User: Which surface of the target, a DUF2153 domain-containing protein from Thermoprotei, does this nanobody cover?

Target: MEGSFISNLDEWIKMQKNLLATIKDMEKKEETMEEDRLDLILASRVAFQHMMRTLKAFDQWLQDPMIIKHMPREMLEDVKKTSWAILQQLLELDVRHTSQAKELITKLGKEGKLDPLIWSRPPVEEQPSQPKRGTFTTM

Starting binder: QVQLVESGGGLVQVGGSLRLSCVVSGSDFRYSNVGWYRQAPGKRREMVADIYFFGYIVYAGSVKGRFTISRDNAKKTSYLQMNNVKPEDTGVYYCRLLGEDEYWGQGTQVTVSS

Modelled complex:
Amino acid sequence: MEGSFISNLDEWIKMQKNLLATIKDMEKKEETMEEDRLDLILASRVAFQHMMRTLKAFDQWLQDPMIIKHMPREMLEDVKKTSWAILQQLLELDVRHTSQAKELITKLGKEGKLDPLIWSRPPVEEQPSQPKRGTFTTM
Amino acid sequence: QVQLVESGGGLVQVGGSLRLSCVVSGSDFRYSNVGWYRQAPGKRREMVADIYFFGYIVYAGSVKGRFTISRDNAKKTSYLQMNNVKPEDTGVYYCRLLGEDEYWGQGTQVTVSS
Repeated sequence: MEGSFISNLDEWIKMQKNLLATIKDMEKKEETMEEDRLDLILASRVAFQHMMRTLKAFDQWLQDPMIIKHMPREMLEDVKKTSWAILQQLLELDVRHTSQAKELITKLGKEGKLDPLIWSRPPVEEQPSQPKRGTFTTM
Repeated sequence: QVQLVESGGGLVQVGGSLRLSCVVSGSDFRYSNVGWYRQAPGKRREMVADIYFFGYIVYAGSVKGRFTISRDNAKKTSYLQMNNVKPEDTGVYYCRLLGEDEYWGQGTQVTVSS
């Protein structure tokens, strides 16, 4: 059991090092290669998919009682700090892209190039989805 | 010890096809990236194609649409299918294995003649 666990950690470390080398190699190629739009979309998706896989694997480790109980405080602090830095970068990206999309939609609407139903359509007044209205739990 | 052995090089006519193979031993091929690079006389070694361990593929612009890289993890082998070859494809083709460390094969000569 313990020998198998240590061997799995060694394999994980090797995979992380290979992934790091892979990212560096891809960045080097991006500096010297011209990408068309489809190549850029594919590269972006691959990067996000791999990031998601890595985050999922790390989250699974953080749920292991042995790791939680014995992980050094300094390591936990690093995980938290790194996680919030990643989240901040993703949120900043999302705000920029959403803002750009809003500007484009507004421009097309003023130019009459949007579907009139989308541009002039009032918000559908659905009966309140299960609200908030009866559930004001504060924590 | 990691070893990379290329094969399949040789003489090929303009417009013809050739398939290169690279057999890897002494490593965990599954989580390594593999690629093909080439060097013509008097020129620096240049990337032809890379296939990353998660399946993403990159080609040099000069070979895109004509060459196809693939890998077989069970056989620890990478292939480069060269179609519609041109005189500028002449050179020594090297297999590259990239993980934490970088390894190269000894190369195989490809010569395109009319």

Model: A mostly helical one, where the target's Asn18, Thr22, Asp25 and Lys29 form a polar strip beside hydrophobic Met26, Leu42, Ala43 and Val46. Numbering is sequential along each chain, with no antibody scheme. All structures and binding outcomes here are computed predictions, not measurements.

User: Binder Arg30, in CDR1, forms a salt bridge with target Glu11. Tell me plainly whether arginine 30 to aspartate helps or harms binding.

Model: Neither, really, as predicted. The aspartate finds no lasting partner, suggesting the bridge is dispensable. The starting design remains the running best.

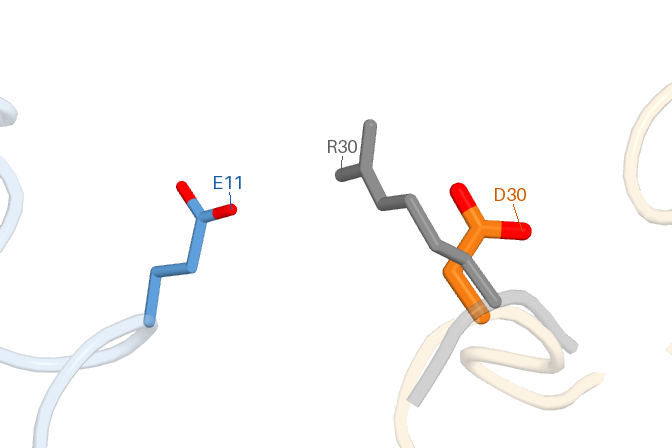
Arginine 30 to aspartate, with the old side chain gray, the new one orange and target Glu11 blue. Dashes in these pictures mark polar contacts in a single prediction; the description keeps to bonds found in a majority of the models.

User: In CDR2, binder Val58 grazes target Lys29 and Met33. Does valine 58 to isoleucine leave binding better or worse?

Model: Neither; predicted binding is about equal. Isoleucine only brushes Lys29, so its extra carbon apparently adds little.

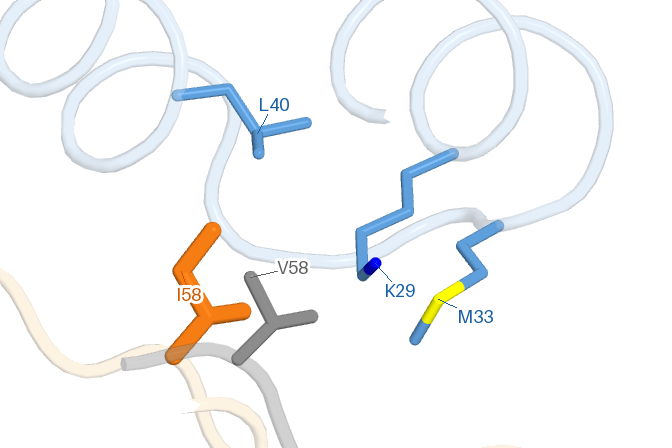
Valine 58 to isoleucine, with target Lys29, Met33 and Leu40.

User: Binder Tyr59 just reaches target Met33. Your verdict on tyrosine 59 to aspartate: help, hindrance or neither?

Model: Neither, in the prediction. Aspartate is equally peripheral. Two salt bridges vanish elsewhere, perhaps offset by new contacts such as binder Tyr56's hydrogen bond to target Asp39.

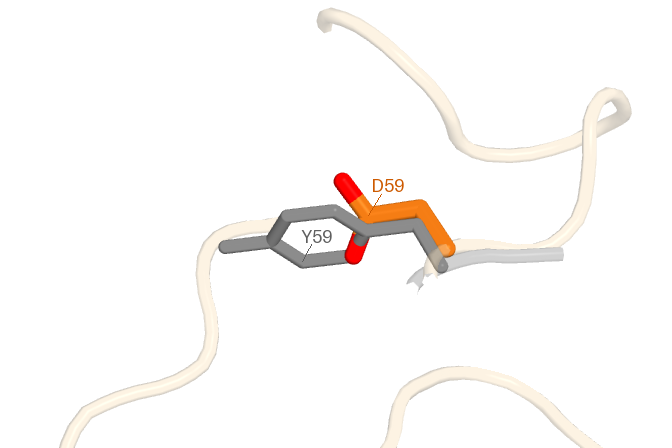
Tyrosine 59 to aspartate, with no target residue close enough to draw.

User: In CDR3, binder Gly99 skims target Asn18 and Ala21. Does binding survive glycine 99 to phenylalanine intact?

Model: Yes, predicted binding is about unchanged. The ring rests against target Lys14 and Asn18, but these polar neighbors may offer it little reward.

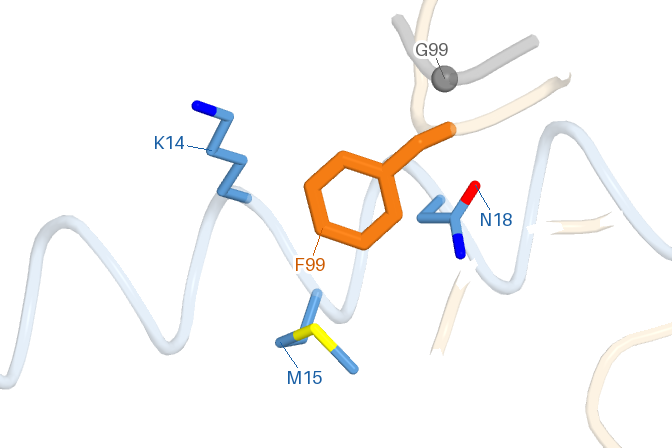
Glycine 99 to phenylalanine, with target Lys14, Met15 and Asn18.

User: Binder Asp28, in CDR1, lies against target Lys14, near the like-charged Glu11. Which binds more tightly, the aspartate 28 to tyrosine variant or the running best?

Model: Neither; they are predicted to be equivalent. Tyrosine keeps the Lys14 contact and removes the repulsion, while binder Arg30 loses its bridge. Charge at this edge seems unimportant.

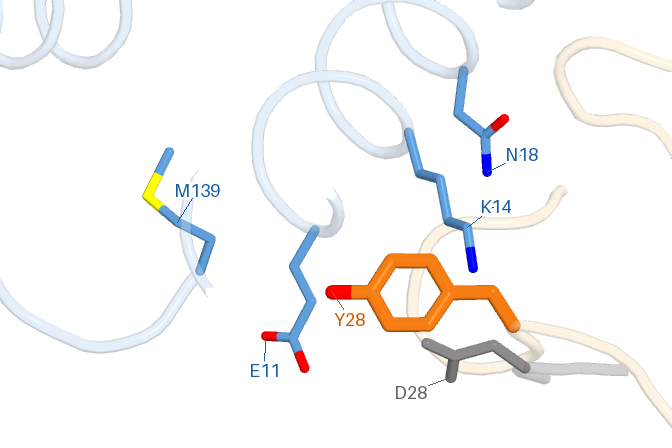
Aspartate 28 to tyrosine, with target Glu11, Lys14, Asn18 and Met139.

User: Binder Tyr56, in CDR2, covers target Met26, Leu42, Ala43 and Val46. Does tyrosine 56 to tryptophan help or harm?

Model: Neither, by the prediction. Tryptophan retains only Met26 and Ala43, so a bigger ring seems to fit no better.

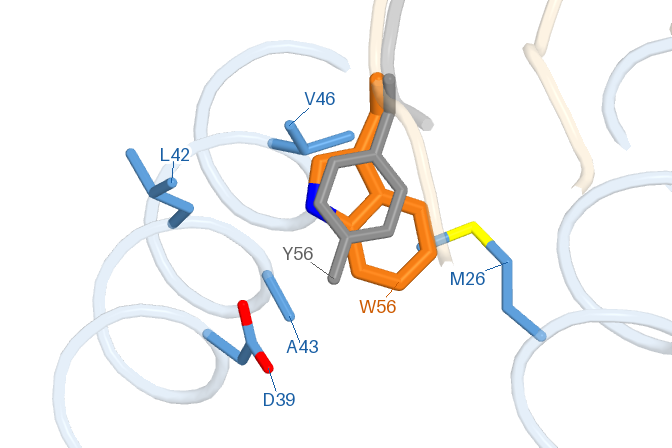
Tyrosine 56 to tryptophan, with target Met26, Leu42, Ala43 and Val46.

User: Binder Tyr52, also in CDR2, touches target Thr22 and Met26 and hydrogen bonds to Asp25 and Lys29. Is binding better or worse with tyrosine 52 to lysine?

Model: Neither; modelled binding looks about equal. Lysine keeps the packing, loses both hydrogen bonds and sits near positive Lys29. The contacts don't explain this tolerance.

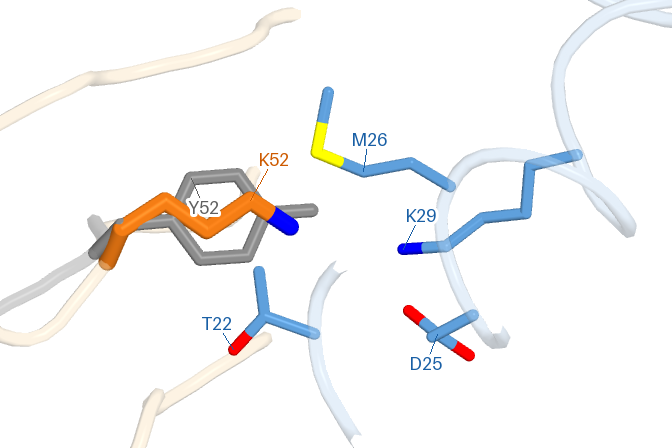
Tyrosine 52 to lysine, with target Thr22, Asp25, Met26 and Lys29.

User: Binder Leu98, in CDR3, leans on target Asp25. Is leucine 98 to valine a help, a hindrance or neither?

Model: A predicted hindrance. This variant cannot be placed reliably on the target, so its contacts are unknown. Valine may be too short to reach.

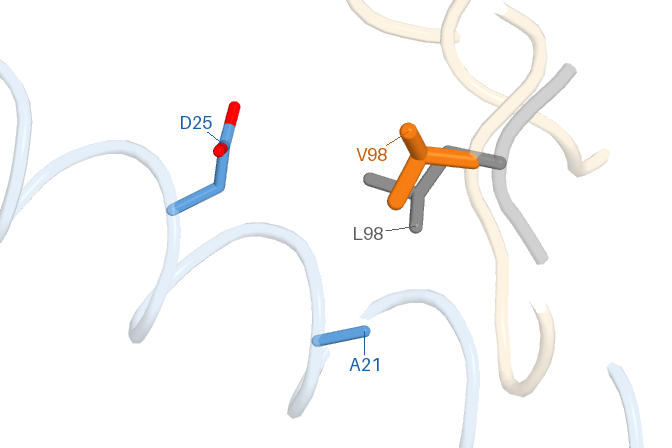
Leucine 98 to valine, with target Ala21 and Asp25.

User: Binder Phe54, in CDR2, meets target Thr22, Val46 and His50. Does binding survive phenylalanine 54 to valine?

Model: Yes, and it is predicted to improve. Valine keeps Val46 and His50, while binder Tyr52 settles against target Asp25 and binder Tyr56 hydrogen bonds to target Glu35. Less bulk may let the loop seat better. This becomes the running best.

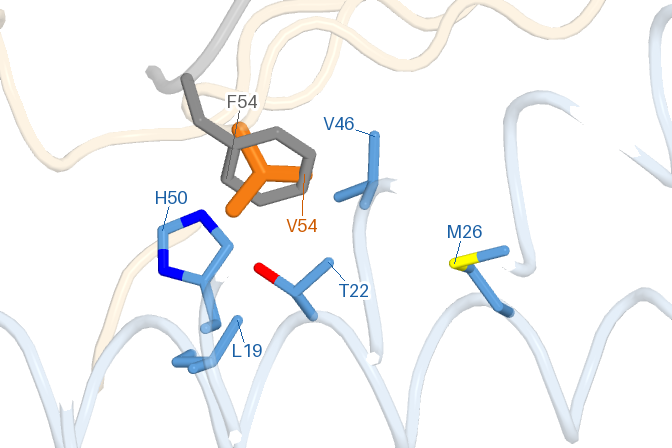
Phenylalanine 54 to valine, with target Thr22, Val46 and His50.

User: Besides that hydrogen bond, binder Tyr56 now touches target Met26, Asp39, Leu42 and Ala43. Compare tyrosine 56 to leucine with the running best: which binds more tightly?

Model: The leucine variant, as predicted, so it is carried forward with Val54. Leucine contacts target Met26, Leu42, Ala43 and Val46. A compact, nonpolar side chain probably suits this patch, outweighing a lost salt bridge between binder Lys64 and target Asp36.

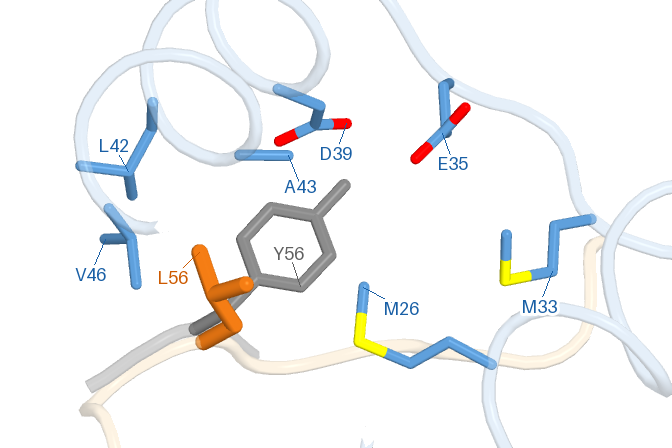
Tyrosine 56 to leucine, with target Met26, Leu42, Ala43 and Val46.

User: Binder Tyr31, in CDR1, touches target Glu11 and Met15, hydrogen bonds to Glu11 and has a backbone hydrogen bond with Asn18. Plainly, does tyrosine 31 to isoleucine help or harm?

Model: It helps predicted binding. Isoleucine keeps Met15 and the backbone bond and trades Glu11 for target Lys14, whose aliphatic stem may suit it. The mutation joins the running best.

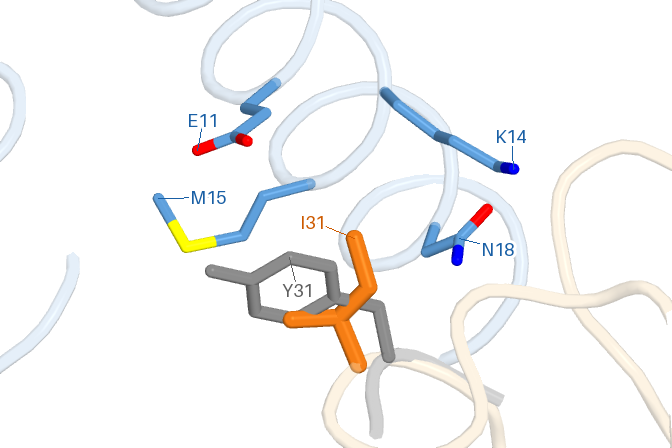
Tyrosine 31 to isoleucine, with target Glu11, Lys14, Met15 and Asn18.

User: Binder Tyr52 now lies against target Thr22, Asp25 and Met26, still hydrogen bonding to Asp25 and Lys29. Does tyrosine 52 to arginine leave binding better or worse?

Model: Far worse, in the prediction. Arginine loses both bonds and approaches positive Lys29, and binder Leu56 loses target Met26. Charge alone cannot explain it, since lysine is tolerated in the starting design. Arginine's bulk or the altered loop may matter.

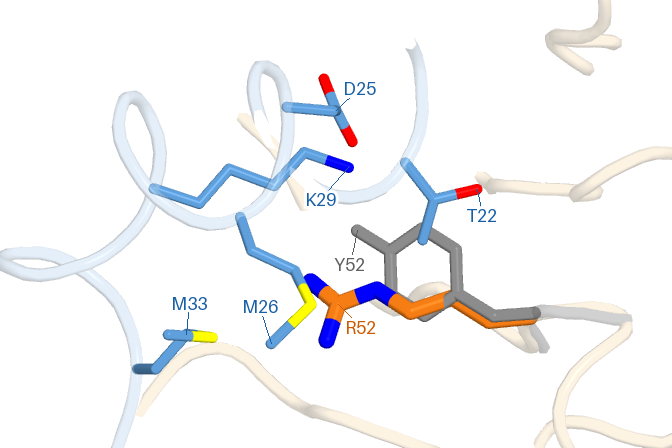
Tyrosine 52 to arginine, with target Thr22, Asp25, Met26 and Lys29.

User: From those same contacts, what is your verdict on tyrosine 52 to aspartate?

Model: A large predicted hindrance. Aspartate touches only target Thr22. Binder Tyr37 loses its hydrogen bond to target Lys29, and binder Leu56 again leaves Met26. Aspartate is probably too short to span the site.

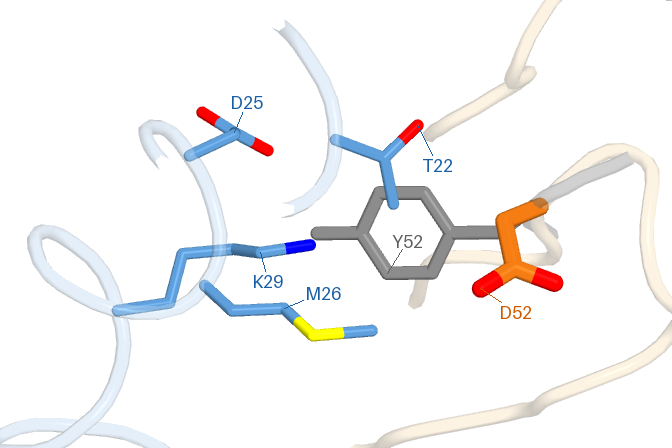
Tyrosine 52 to aspartate, with target Thr22, Asp25, Met26 and Lys29.

User: Binder Ile31 rests on target Lys14 and Met15. Does binding survive isoleucine 31 to phenylalanine intact?

Model: No, it is predicted to weaken, although binder Arg30 regains its bridge. Like tyrosine, phenylalanine keeps the backbone bond but lies on target Glu11 and Met15, and binder Asp28 nears Glu11's like charge. Rings seem to fit here less well than isoleucine.

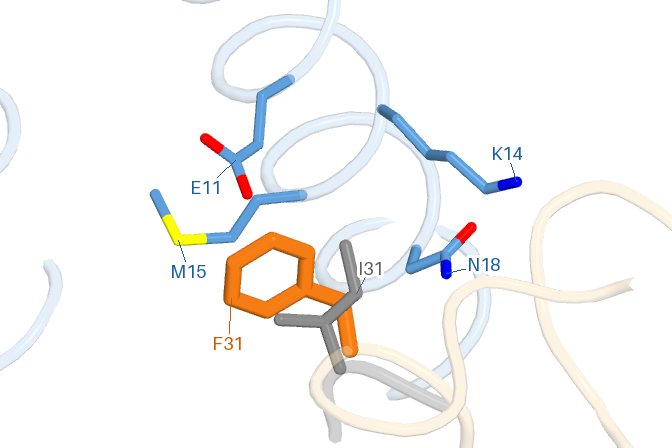
Isoleucine 31 to phenylalanine, with target Glu11, Lys14, Met15 and Asn18.

User: Binder Gly99 still hardly reaches target Asn18 and Ala21. Which binds more tightly, the glycine 99 to threonine variant or the running best?

Model: Neither; computed binding looks equivalent. Threonine meets Asn18 and binder Leu98 gains Ala21, perhaps balancing binder Lys64's lost hydrogen bond to the backbone of target Glu34.

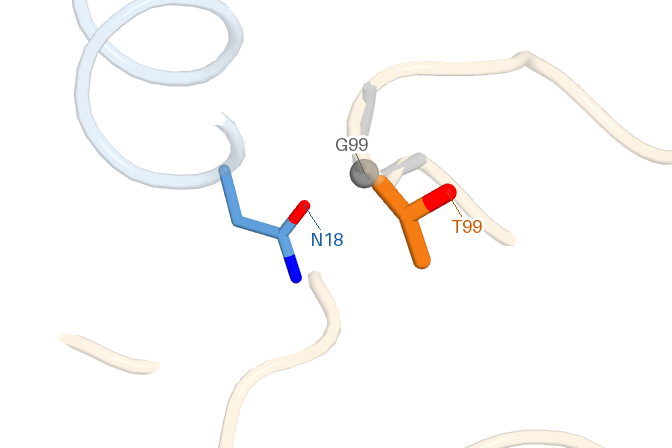
Glycine 99 to threonine, with target Asn18.

User: At that same lightly engaged glycine, does glycine 99 to tryptophan help or harm?

Model: It harms predicted binding. Tryptophan merely grazes target Asn18, and binder Ile31 loses target Met15. Since phenylalanine and threonine are tolerated, tryptophan may exceed the available room.

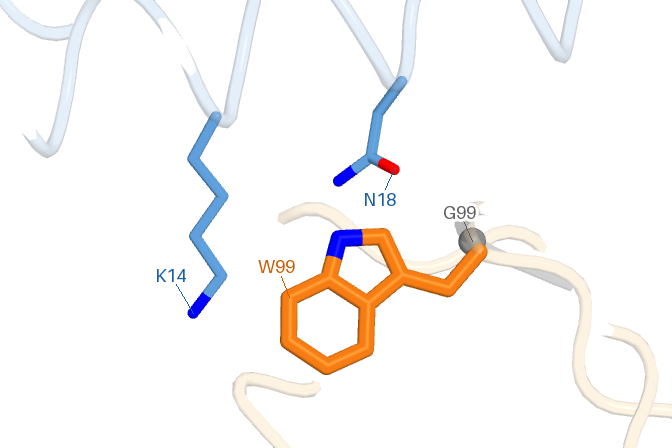
Glycine 99 to tryptophan, with the old binder laid onto the new pose beside target Lys14 and Asn18.

User: Binder Tyr52 still links target Asp25 and Lys29. Is binding better or worse with tyrosine 52 to tryptophan?

Model: Worse, as modelled. Tryptophan lies against target Leu19, Thr22, Ile23 and Met26 without either hydrogen bond, and binder Leu56 loses target Met26 and Leu42. The larger ring may disturb its neighbor's fit.

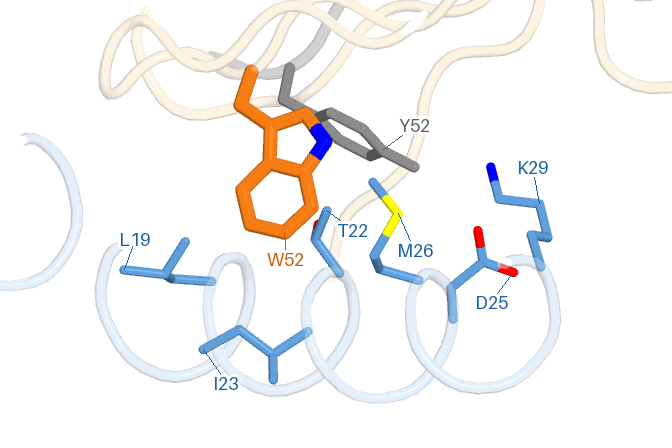
Tyrosine 52 to tryptophan, with target Leu19, Thr22, Ile23, Asp25, Met26 and Lys29.

User: Binder Arg96, in CDR3, forms a salt bridge with target Asp25, near the like-charged Lys29. Is arginine 96 to proline a help, a hindrance or neither?

Model: A large hindrance, by the prediction, with no trustworthy bound arrangement to inspect. Proline cannot make the bridge and may also distort the base of the loop.

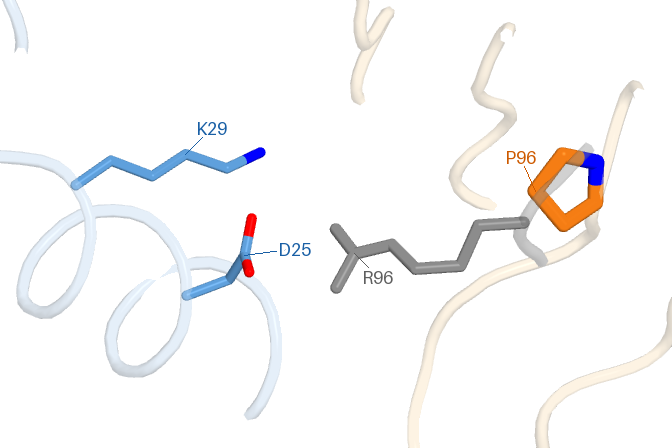
Arginine 96 to proline, with target Asp25 and Lys29.

User: Which design is best overall?

Model: The one combining phenylalanine 54 to valine, tyrosine 56 to leucine and tyrosine 31 to isoleucine. It is predicted to bind far better than the start, with moderate confidence in its interface.

Final binder: QVQLVESGGGLVQVGGSLRLSCVVSGSDFRISNVGWYRQAPGKRREMVADIYFVGLIVYAGSVKGRFTISRDNAKKTSYLQMNNVKPEDTGVYYCRLLGEDEYWGQGTQVTVSS

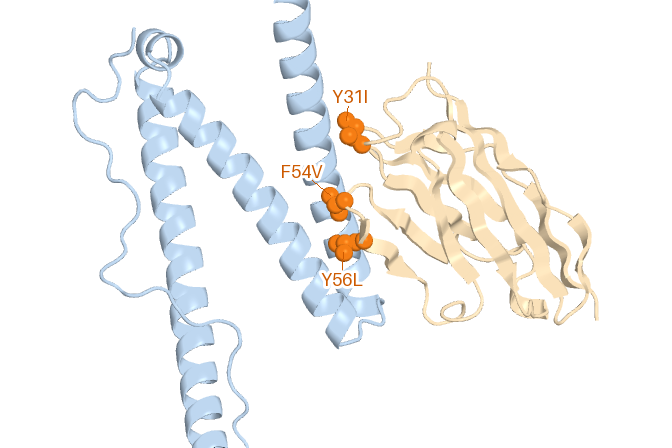
The final complex, with the target pale blue, the binder pale orange and the changed side chains as orange spheres.

User: What does this target want from a binder?

Model: The predictions favor compact aliphatic side chains over rings at three binder positions: Ile31 on target Lys14 and Met15, Val54 on target Val46 and His50, and Leu56 on target Met26, Leu42, Ala43 and Val46.

On the polar strip, they favor keeping binder Tyr52, whose hydroxyl can bond with both target Asp25 and Lys29, along with binder Arg96 and Leu98 against that aspartate. The binder's Tyr37 and Asp50 also engage target Lys29, and its Glu100 pairs with target Lys17, though no variant tests these residues. Pairing a charge with target Glu11 appears optional, and side chains tried at binder position 99 bring no gain.

In the binder, the predictions argue most strongly against arginine or aspartate at 52 and proline at 96, and also against tryptophan at 52 or 99, valine at 98 and phenylalanine at 31.